The target was bacterial 8-oxo-dGTP diphosphatase.

Target sequence: MIHVSAAIIKKETGEILICQRGAGGVCEYLWEFPGGKLEPGETSEECLLRECREELGIEIMVQELFAQTTYAYPEITIAFSFFRAKLIQGEPKAEVHESIKWVLPVELKFYEFCPADVAVVERLLVNQ

Starting nanobody binder, numbered sequentially rather than by an antibody scheme: EVQLVESGGGLVQAGGSLRLSCVASGIVSKLKWAAWYRQPPGNERDWVATIFGSYLFYADSVKGRFTVSRDNAKNTLYLQMNSLEPEDTATYYCWDVAGGIWGQGTLVTVSS

Computed backbone of the complex, before any changes:
């Protein structure tokens, strides 16, 4: 089983960071919350700090676990953990993503998300 | 005018079945991203099932018993509920997620 951590990063305006996947591969051009696969020996927090620095050039403060989902593919199951987080420093850059956006939670409904993120988005929307 | 109207609720014995409908009227989304939620008496609203394009998602408590589907020609979302249990008693709500619109709900009561 592969473990993936993702961050629901909020800045002071209340906007949440979403990222668009690029060409080629699973969920081509669909939107997701930033994160990645845990490396051996890594905690979810360490993973998110590393991924946010490498992919976005930002520093975040990881907060509480918001949701967990499991997505079963034919040969592998992926366990996703979604954490709330705050932007601490930096401006995110689309170094590896097709696009990135800061959006208000109510605006999330206008974007096409990867299936694994859909339940998380719905949960964020239902509380608006 | 845009609205969602749920129907099909009622009283049913444990082990029974019901089919809920959610009809969207007016100029609304095609229910491509839509969901069923339920609110048990005295409790918060719980997620039941979601249709997102061709993907179907279910809460663990209803997997294998409930099926969500959509009829595009009728602009209608369905929830087929089989093997009903008293714990399924709740008001069931349809949510057009992309449209940001909730229905008013339909009550399902499952007696033992």
């Amino acid at each position: 089983m592969i473990h993936v951590s993702a961050a629901i990063i909020k800045k002071e305006t209340g906007e949440i960071l979403i990222c668009q996947r690029g060409a080629g591969g699973v969920c081509e051009y669909l939107w997701e919350f930033p994160g990645g696969k845990l490396e051996p020996g890594e905690t979810s927090e360490e993973c998110l700090l590393r991924e946010c620095r490498e992919e976005l050039g930002i520093e975040i403060m990881v907060q509480e676990l918001f949701a967990q989902t499991t997505y079963a593919y034919p040969e592998i199951t992926i366990a996703f953990s979604f954490f709330r987080a705050k932007l601490i420093q930096g401006e995110p850059k689309a170094e590896v993503h097709e696009s990135i956006k800061w959006v208000l939670p109510v605006e999330l409904k206008f974007y096409e998300f990867c299936p694994a993120d859909v339940a998380v988005v719905e949960r964020l929307l239902v509380n608006q | 005018e845009v609205q969602l109207v749920e129907s099909g609720g009622g009283l049913v014995q444990a082990g029974g079945s019901l089919r809920l409908s959610c009809v969207a009227s007016g100029i609304v989304s095609k229910l491509k991203w839509a969901a069923w939620y339920r609110q048990p008496p005295g409790n918060e609203r719980d997620w039941v099932a979601t249709i997102f394009g061709s993907y179907l998602f279910y809460a663990d408590s209803v997997k294998g018993r409930f099926t969500v589907s959509r009829d595009n020609a009728k602009n209608t979302l369905y929830l087929q509920m089989n093997s009903l249990e008293p714990e399924d008693t709740a008001t069931y709500y349809c949510w057009d997620v992309a449209g940001g619109i909730w229905g008013q709900g339909t009550l399902v009561t499952v007696s033992s």

All structures and effects on binding described here were computed predictions, not laboratory measurements.

## Variant 1: F52N+G99K

The F52N+G99K variant was predicted to bind far less avidly than the starting design, which remained the running best. In the binder, F52 of CDR2 had rested against target V118, while G99 of CDR3 had only grazed target K109. The variant could not be placed reliably on the target. Losing an aromatic surface or bringing a positive charge near K109 could each have hurt, but the paired edits left the cause open.

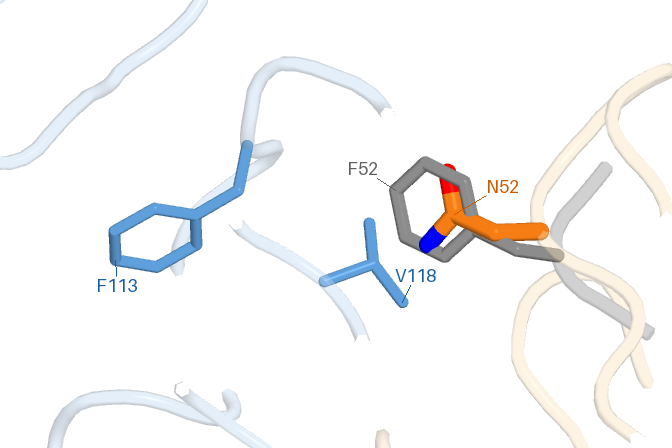
The F52N edit near target F113 and V118, with the old side chain in gray, the new one in orange and target residues in blue. Throughout, dashed lines are the polar contacts of just the one model drawn; the discussion ignores those that don't recur across predictions.

## Variant 2: F57L

F57L made predicted binding stronger and was carried forward. In CDR2, F57 had lain against target P115 and V118; leucine kept V118 and exchanged P115 for Y71. Elsewhere, binder Y37 gained a hydrogen bond to target E122, binder W47 met target A119, and binder F52 reached target E112. The smaller, still hydrophobic side chain may have let the surrounding surface settle closer.

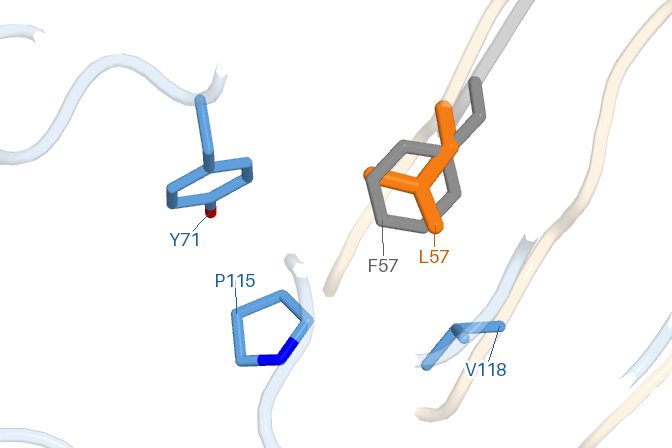
The F57L edit beside target Y71, P115 and V118.

## Variant 3: T50D+F52W

Engineered into the running best, T50D+F52W greatly loosened modelled binding and was discarded. Binder T50 had touched and hydrogen-bonded to target E122, while binder F52 had contacted target E112, F113 and V118. No dependable complex emerged for the variant. Aspartate would put a negative charge beside that of E122, and tryptophan might crowd its neighbours, though neither effect was isolated.

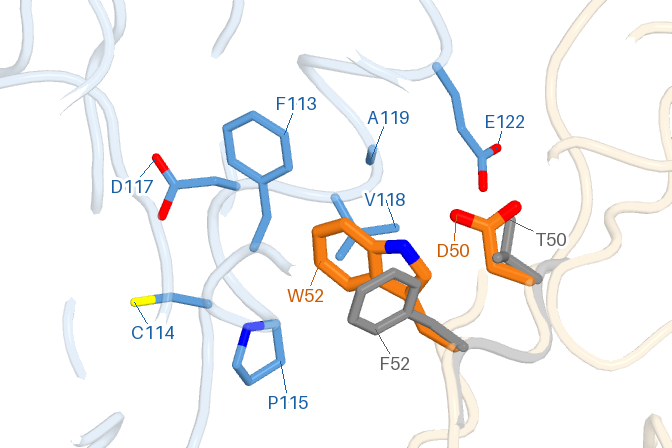
T50D+F52W laid onto the earlier design's pose, with target residues including F113, V118 and E122.

## Variant 4: F52L+Y55I

With F52L+Y55I introduced, the computed affinity fell sharply, and the running best stood. The edits removed the rings through which binder F52 had met target E112, F113 and V118 and binder Y55 had met target P115. The new arrangement was uncertain. Aromatic faces often fit well against proline and other nonpolar groups, and one or both branched replacements may have fitted poorly.

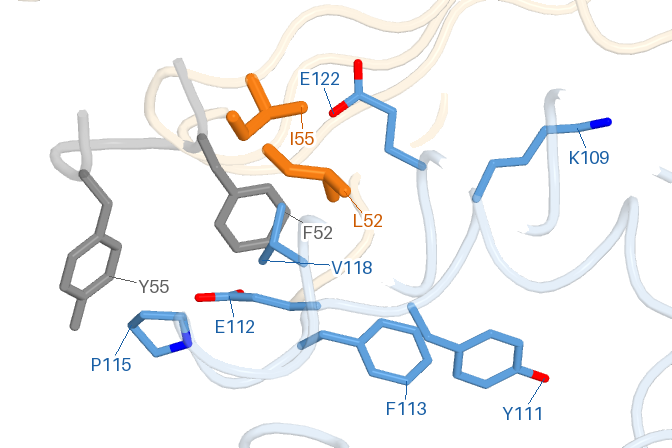
F52L+Y55I among target residues including E112, F113, P115 and V118.

## Variant 5: Y55W+W95F

The predicted effect of Y55W+W95F was to weaken binding greatly, so neither edit was kept. Binder Y55 had touched target P115, and W95 in CDR3 had spanned the target's helical residues E122, L125 and V126. A larger ring at 55 might have clashed, or a smaller one at 95 might have covered too little of the helix. There was no trustworthy pose to distinguish these explanations.

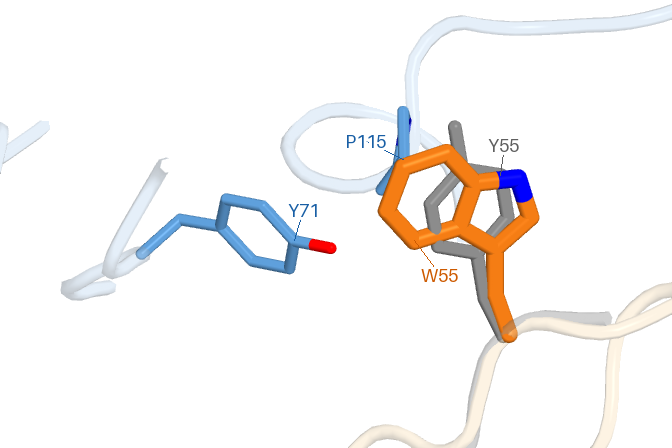
The Y55W edit near target Y71 and P115.

## Variant 6: A98M+G99S

The A98M+G99S variant was expected to bind more avidly than the running best, and it took that place. Binder A98 had only brushed target K109. M98 lay against target K109 and F110 and formed a backbone hydrogen bond to K109, while binder position 99 made no lasting contact before or after. Methionine's long, flexible chain plausibly suited the aromatic ring and the hydrocarbon stem of the lysine, although serine might also have helped by shaping CDR3.

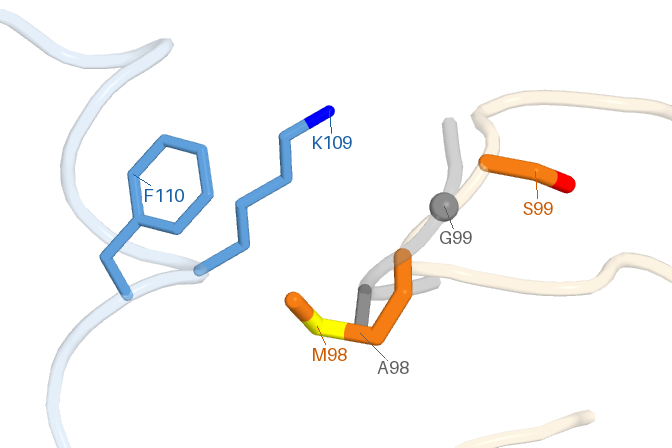
A98M+G99S with target K109 and F110.

## Variant 7: F52Y+G100M

F52Y+G100M made modelled binding stronger, and both edits joined the running best. Binder F52 had contacted target E112 and V118; tyrosine retained V118 and hydrogen-bonded to the backbone of target F113. Binder G100 had lacked a consistent partner, whereas methionine reached target K109 and L125. Binder V97 also came against target E122. Both the added hydroxyl and the added nonpolar surface offered reasonable explanations, so neither could take sole credit.

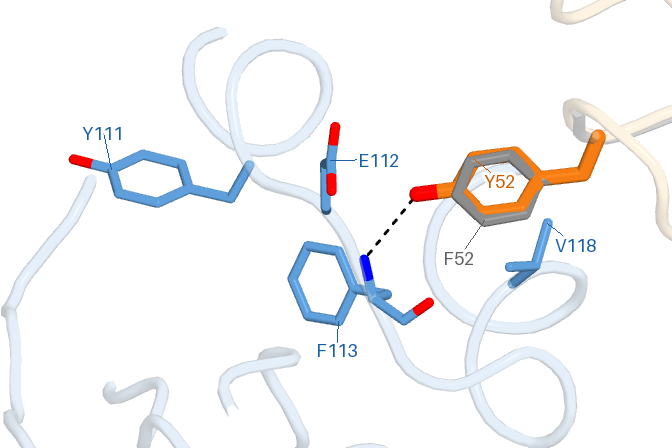
The F52Y edit beside target Y111, E112, F113 and V118.

## Variant 8: Y52M

Placed in the running best, Y52M loosened predicted binding and was rejected. Methionine still touched target V118, but the hydrogen bond to the target's F113 backbone disappeared. This single edit suggested that hydrophobic contact was only part of tyrosine's contribution, with the rest coming from its hydroxyl, its rigid ring or both.

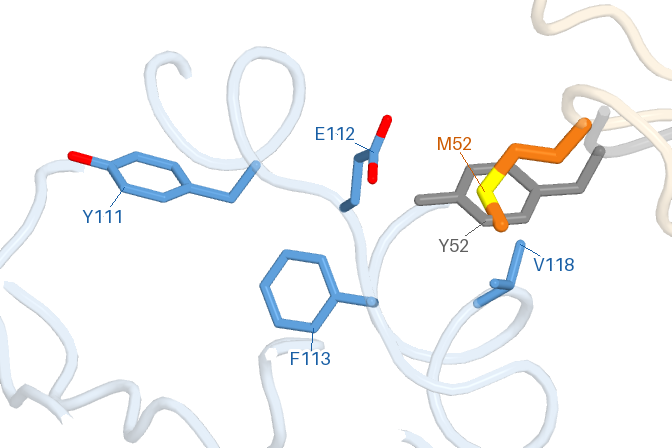
The Y52M edit beside target Y111, E112, F113 and V118.

## Variant 9: T50S+L57D

With T50S+L57D introduced, the expected affinity fell, and the pair was dropped. Binder S50 kept the hydrogen bond to target E122 but lacked threonine's close packing there. Binder D57 gave up leucine's contacts with target Y71 and V118 and merely skimmed A119. Binder Y37 and W95 also lost their interactions with target E122, and binder W47 parted from target A119. A carboxylate probably suited this nonpolar patch poorly, though the missing threonine methyl may have mattered too.

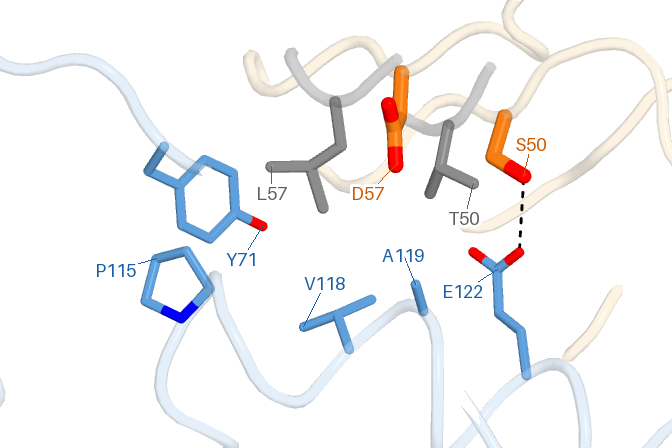
T50S+L57D with target Y71, P115, V118, A119 and E122.

## Variant 10: Y52L+Y55L

What Y52L+Y55L did to computed binding was weaken it severely, leaving the running best unchanged. Binder Y52 had bonded to the target's F113 backbone and touched V118, while binder Y55 had leaned on target P115. The variant had no convincing bound arrangement. Leucine could supply neither a ring nor a side-chain hydrogen bond, but this comparison alone did not show which position suffered more.

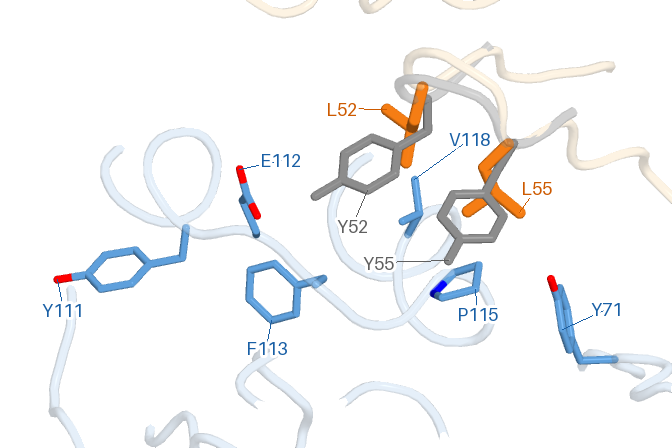
Y52L+Y55L laid onto the earlier design's pose, with target residues including F113, P115 and V118.

## Variant 11: Y52F+V97F

The Y52F+V97F variant was predicted to bind much less avidly than the running best and was set aside. Its position on the target was unresolved. Y52F removed the hydroxyl that had bonded to target F113, and V97F enlarged a side chain already touching target E122. Because earlier designs had accommodated F52, crowding at binder position 97 seemed the likelier cause, though it was not tested alone.

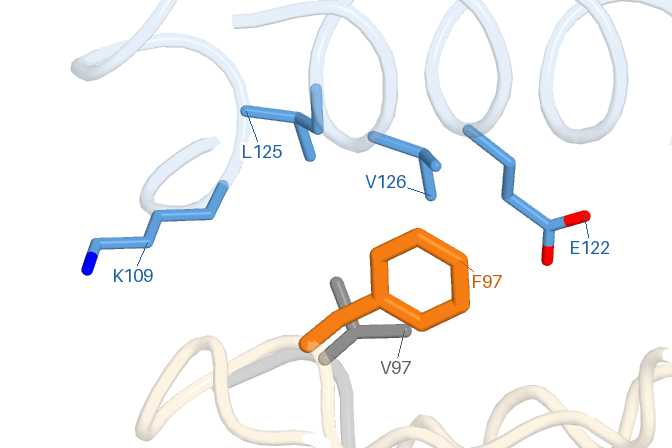
The V97F edit near target K109, E122, L125 and V126.

## Variant 12: T50H

T50H made predicted binding weaker and was not retained. Like threonine, histidine touched and hydrogen-bonded to target E122, and it also reached V118 and A119. Its binder neighbours lost ground, however: Y37 no longer bonded to target E122, W47 left target A119, and L57 left target V118. The bulkier ring appeared to gain its own contacts at the expense of the surrounding fit.

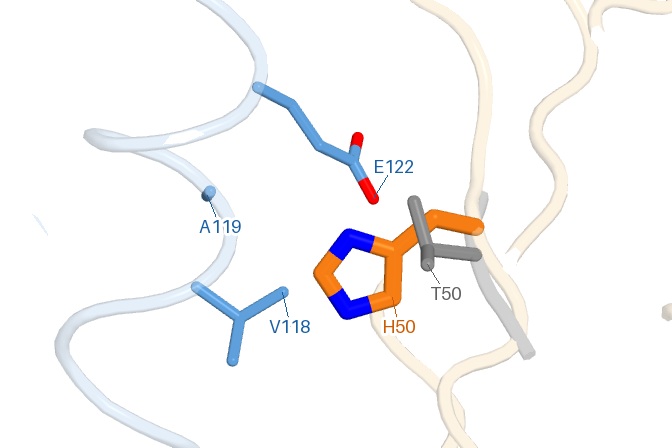
The T50H edit beside target V118, A119 and E122.

## Variant 13: W33Q

Engineered into the running best, W33Q drastically loosened modelled binding and was discarded. W33 in CDR1 had lain across target K109, V118, V121 and E122 while hydrogen-bonding to E122. No reliable pose was found with glutamine. Its amide could in principle donate a hydrogen bond, but it probably could not replace the broad, rigid surface of the indole.

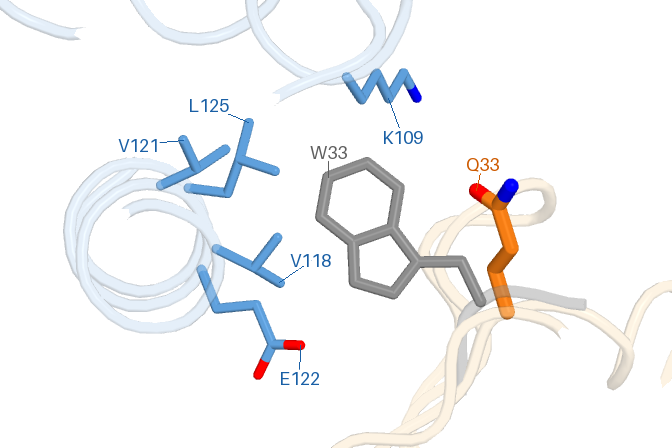
W33Q laid onto the earlier design's pose, with target K109, V118, V121, E122 and L125.

## Variant 14: Y52N+S54E

With Y52N+S54E introduced, the computed affinity fell, so the running best was kept. Binder N52 still touched target V118 but made no bond to the F113 backbone, echoing the result with methionine. Binder position 54 had no persistent target contact as either serine or glutamate, so the contacts did not explain any part it played.

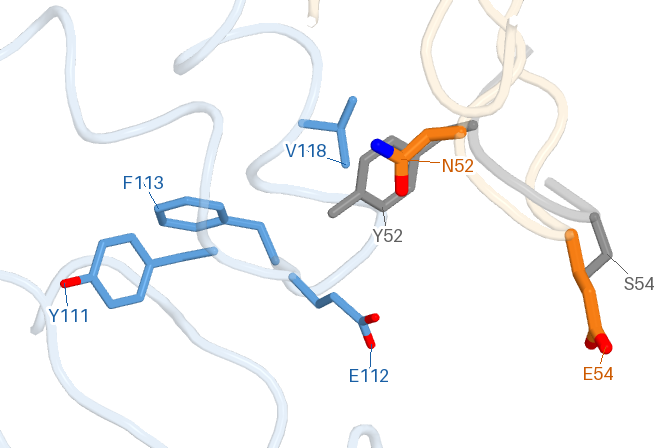
Y52N+S54E with target Y111, E112, F113 and V118.

## Variant 15: W33L

The predicted effect of W33L was to weaken binding greatly, and tryptophan stayed. The variant could not be positioned with any certainty. Leucine was hydrophobic, but it lacked a donor for target E122 and was probably too small to bridge target K109, V118 and V121. Together with W33Q, this suggested that the site favored tryptophan's combination of size, flatness and hydrogen bonding.

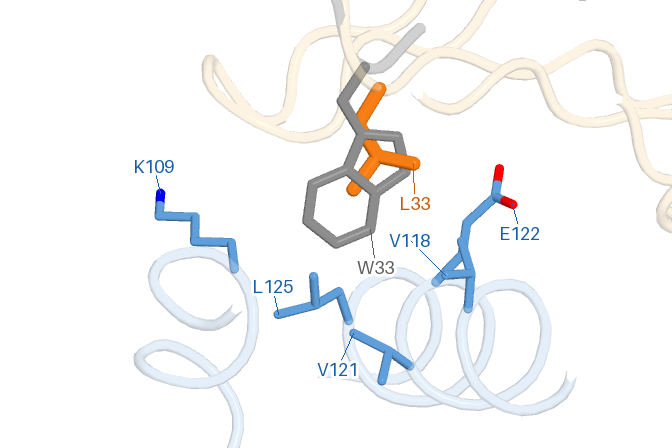
The W33L edit near target K109, V118, V121, E122 and L125.

## Variant 16: V28T+Y55L

The V28T+Y55L variant was expected to bind about as well as the running best and did not replace it. Binder position 28 had no steady partner in either form, while L55 kept target P115 and added V118. Binder W33 gained target L125 and binder L57 gained target A119, but binder W47, V97 and M100 lost target A119, E122 and L125, respectively. These shifts may have balanced out. The tolerance of Y55L here suggested that the large loss in variant 10 arose from Y52L, alone or in combination with it.

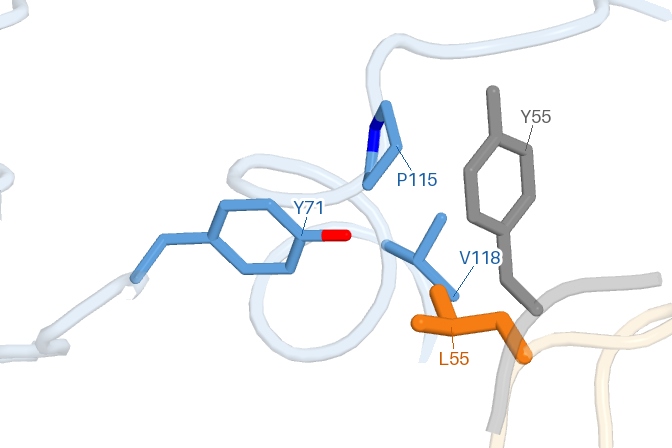
The Y55L edit beside target Y71, P115 and V118.

## The final design and what the target favored

The best design overall was variant 7, which carried F52Y+F57L+A98M+G99S+G100M. It was predicted to bind far more strongly than the starting design, and its interface was modelled with confidence.

Final sequence: EVQLVESGGGLVQAGGSLRLSCVASGIVSKLKWAAWYRQPPGNERDWVATIYGSYLLYADSVKGRFTVSRDNAKNTLYLQMNSLEPEDTATYYCWDVMSMIWGQGTLVTVSS

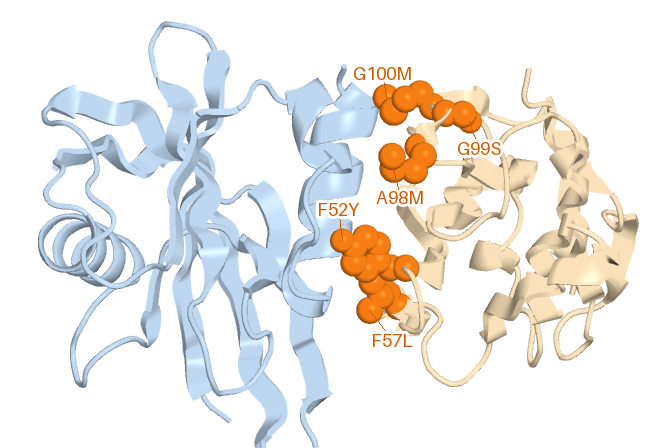
The whole final complex, with the target in pale blue, the binder in pale orange and side chains that differ from the start as orange spheres.

The predictions favored a binder that covered the target's helical surface from V118 to V126 with nonpolar groups while offering hydrogen bonds to E122. Binder W33 did both, and Y37 and the compact T50 supplied hydroxyl groups to the same glutamate. Binder W47, W95, V97 and W102 completed the cover, and K63 bonded to the backbone of target T70, although none of these was edited alone.

Around this core, the preferred CDR2 had tyrosine at 52 to reach the target's F113 backbone and leucine at 57 against target Y71 and V118. Position 55 accepted tyrosine or leucine beside target P115. The preferred CDR3 had methionines at 98 and 100, flanking S99 and extending over target K109, F110 and L125.

The predictions argued most directly against smaller side chains at binder position 33, a bulky ring at 50 and loss of the tyrosine at 52. Paired edits also cautioned, less conclusively, against acidic residues at 50 or 57 and a large aromatic at 97. New contacts were no guarantee of better predicted binding when neighbouring residues lost theirs.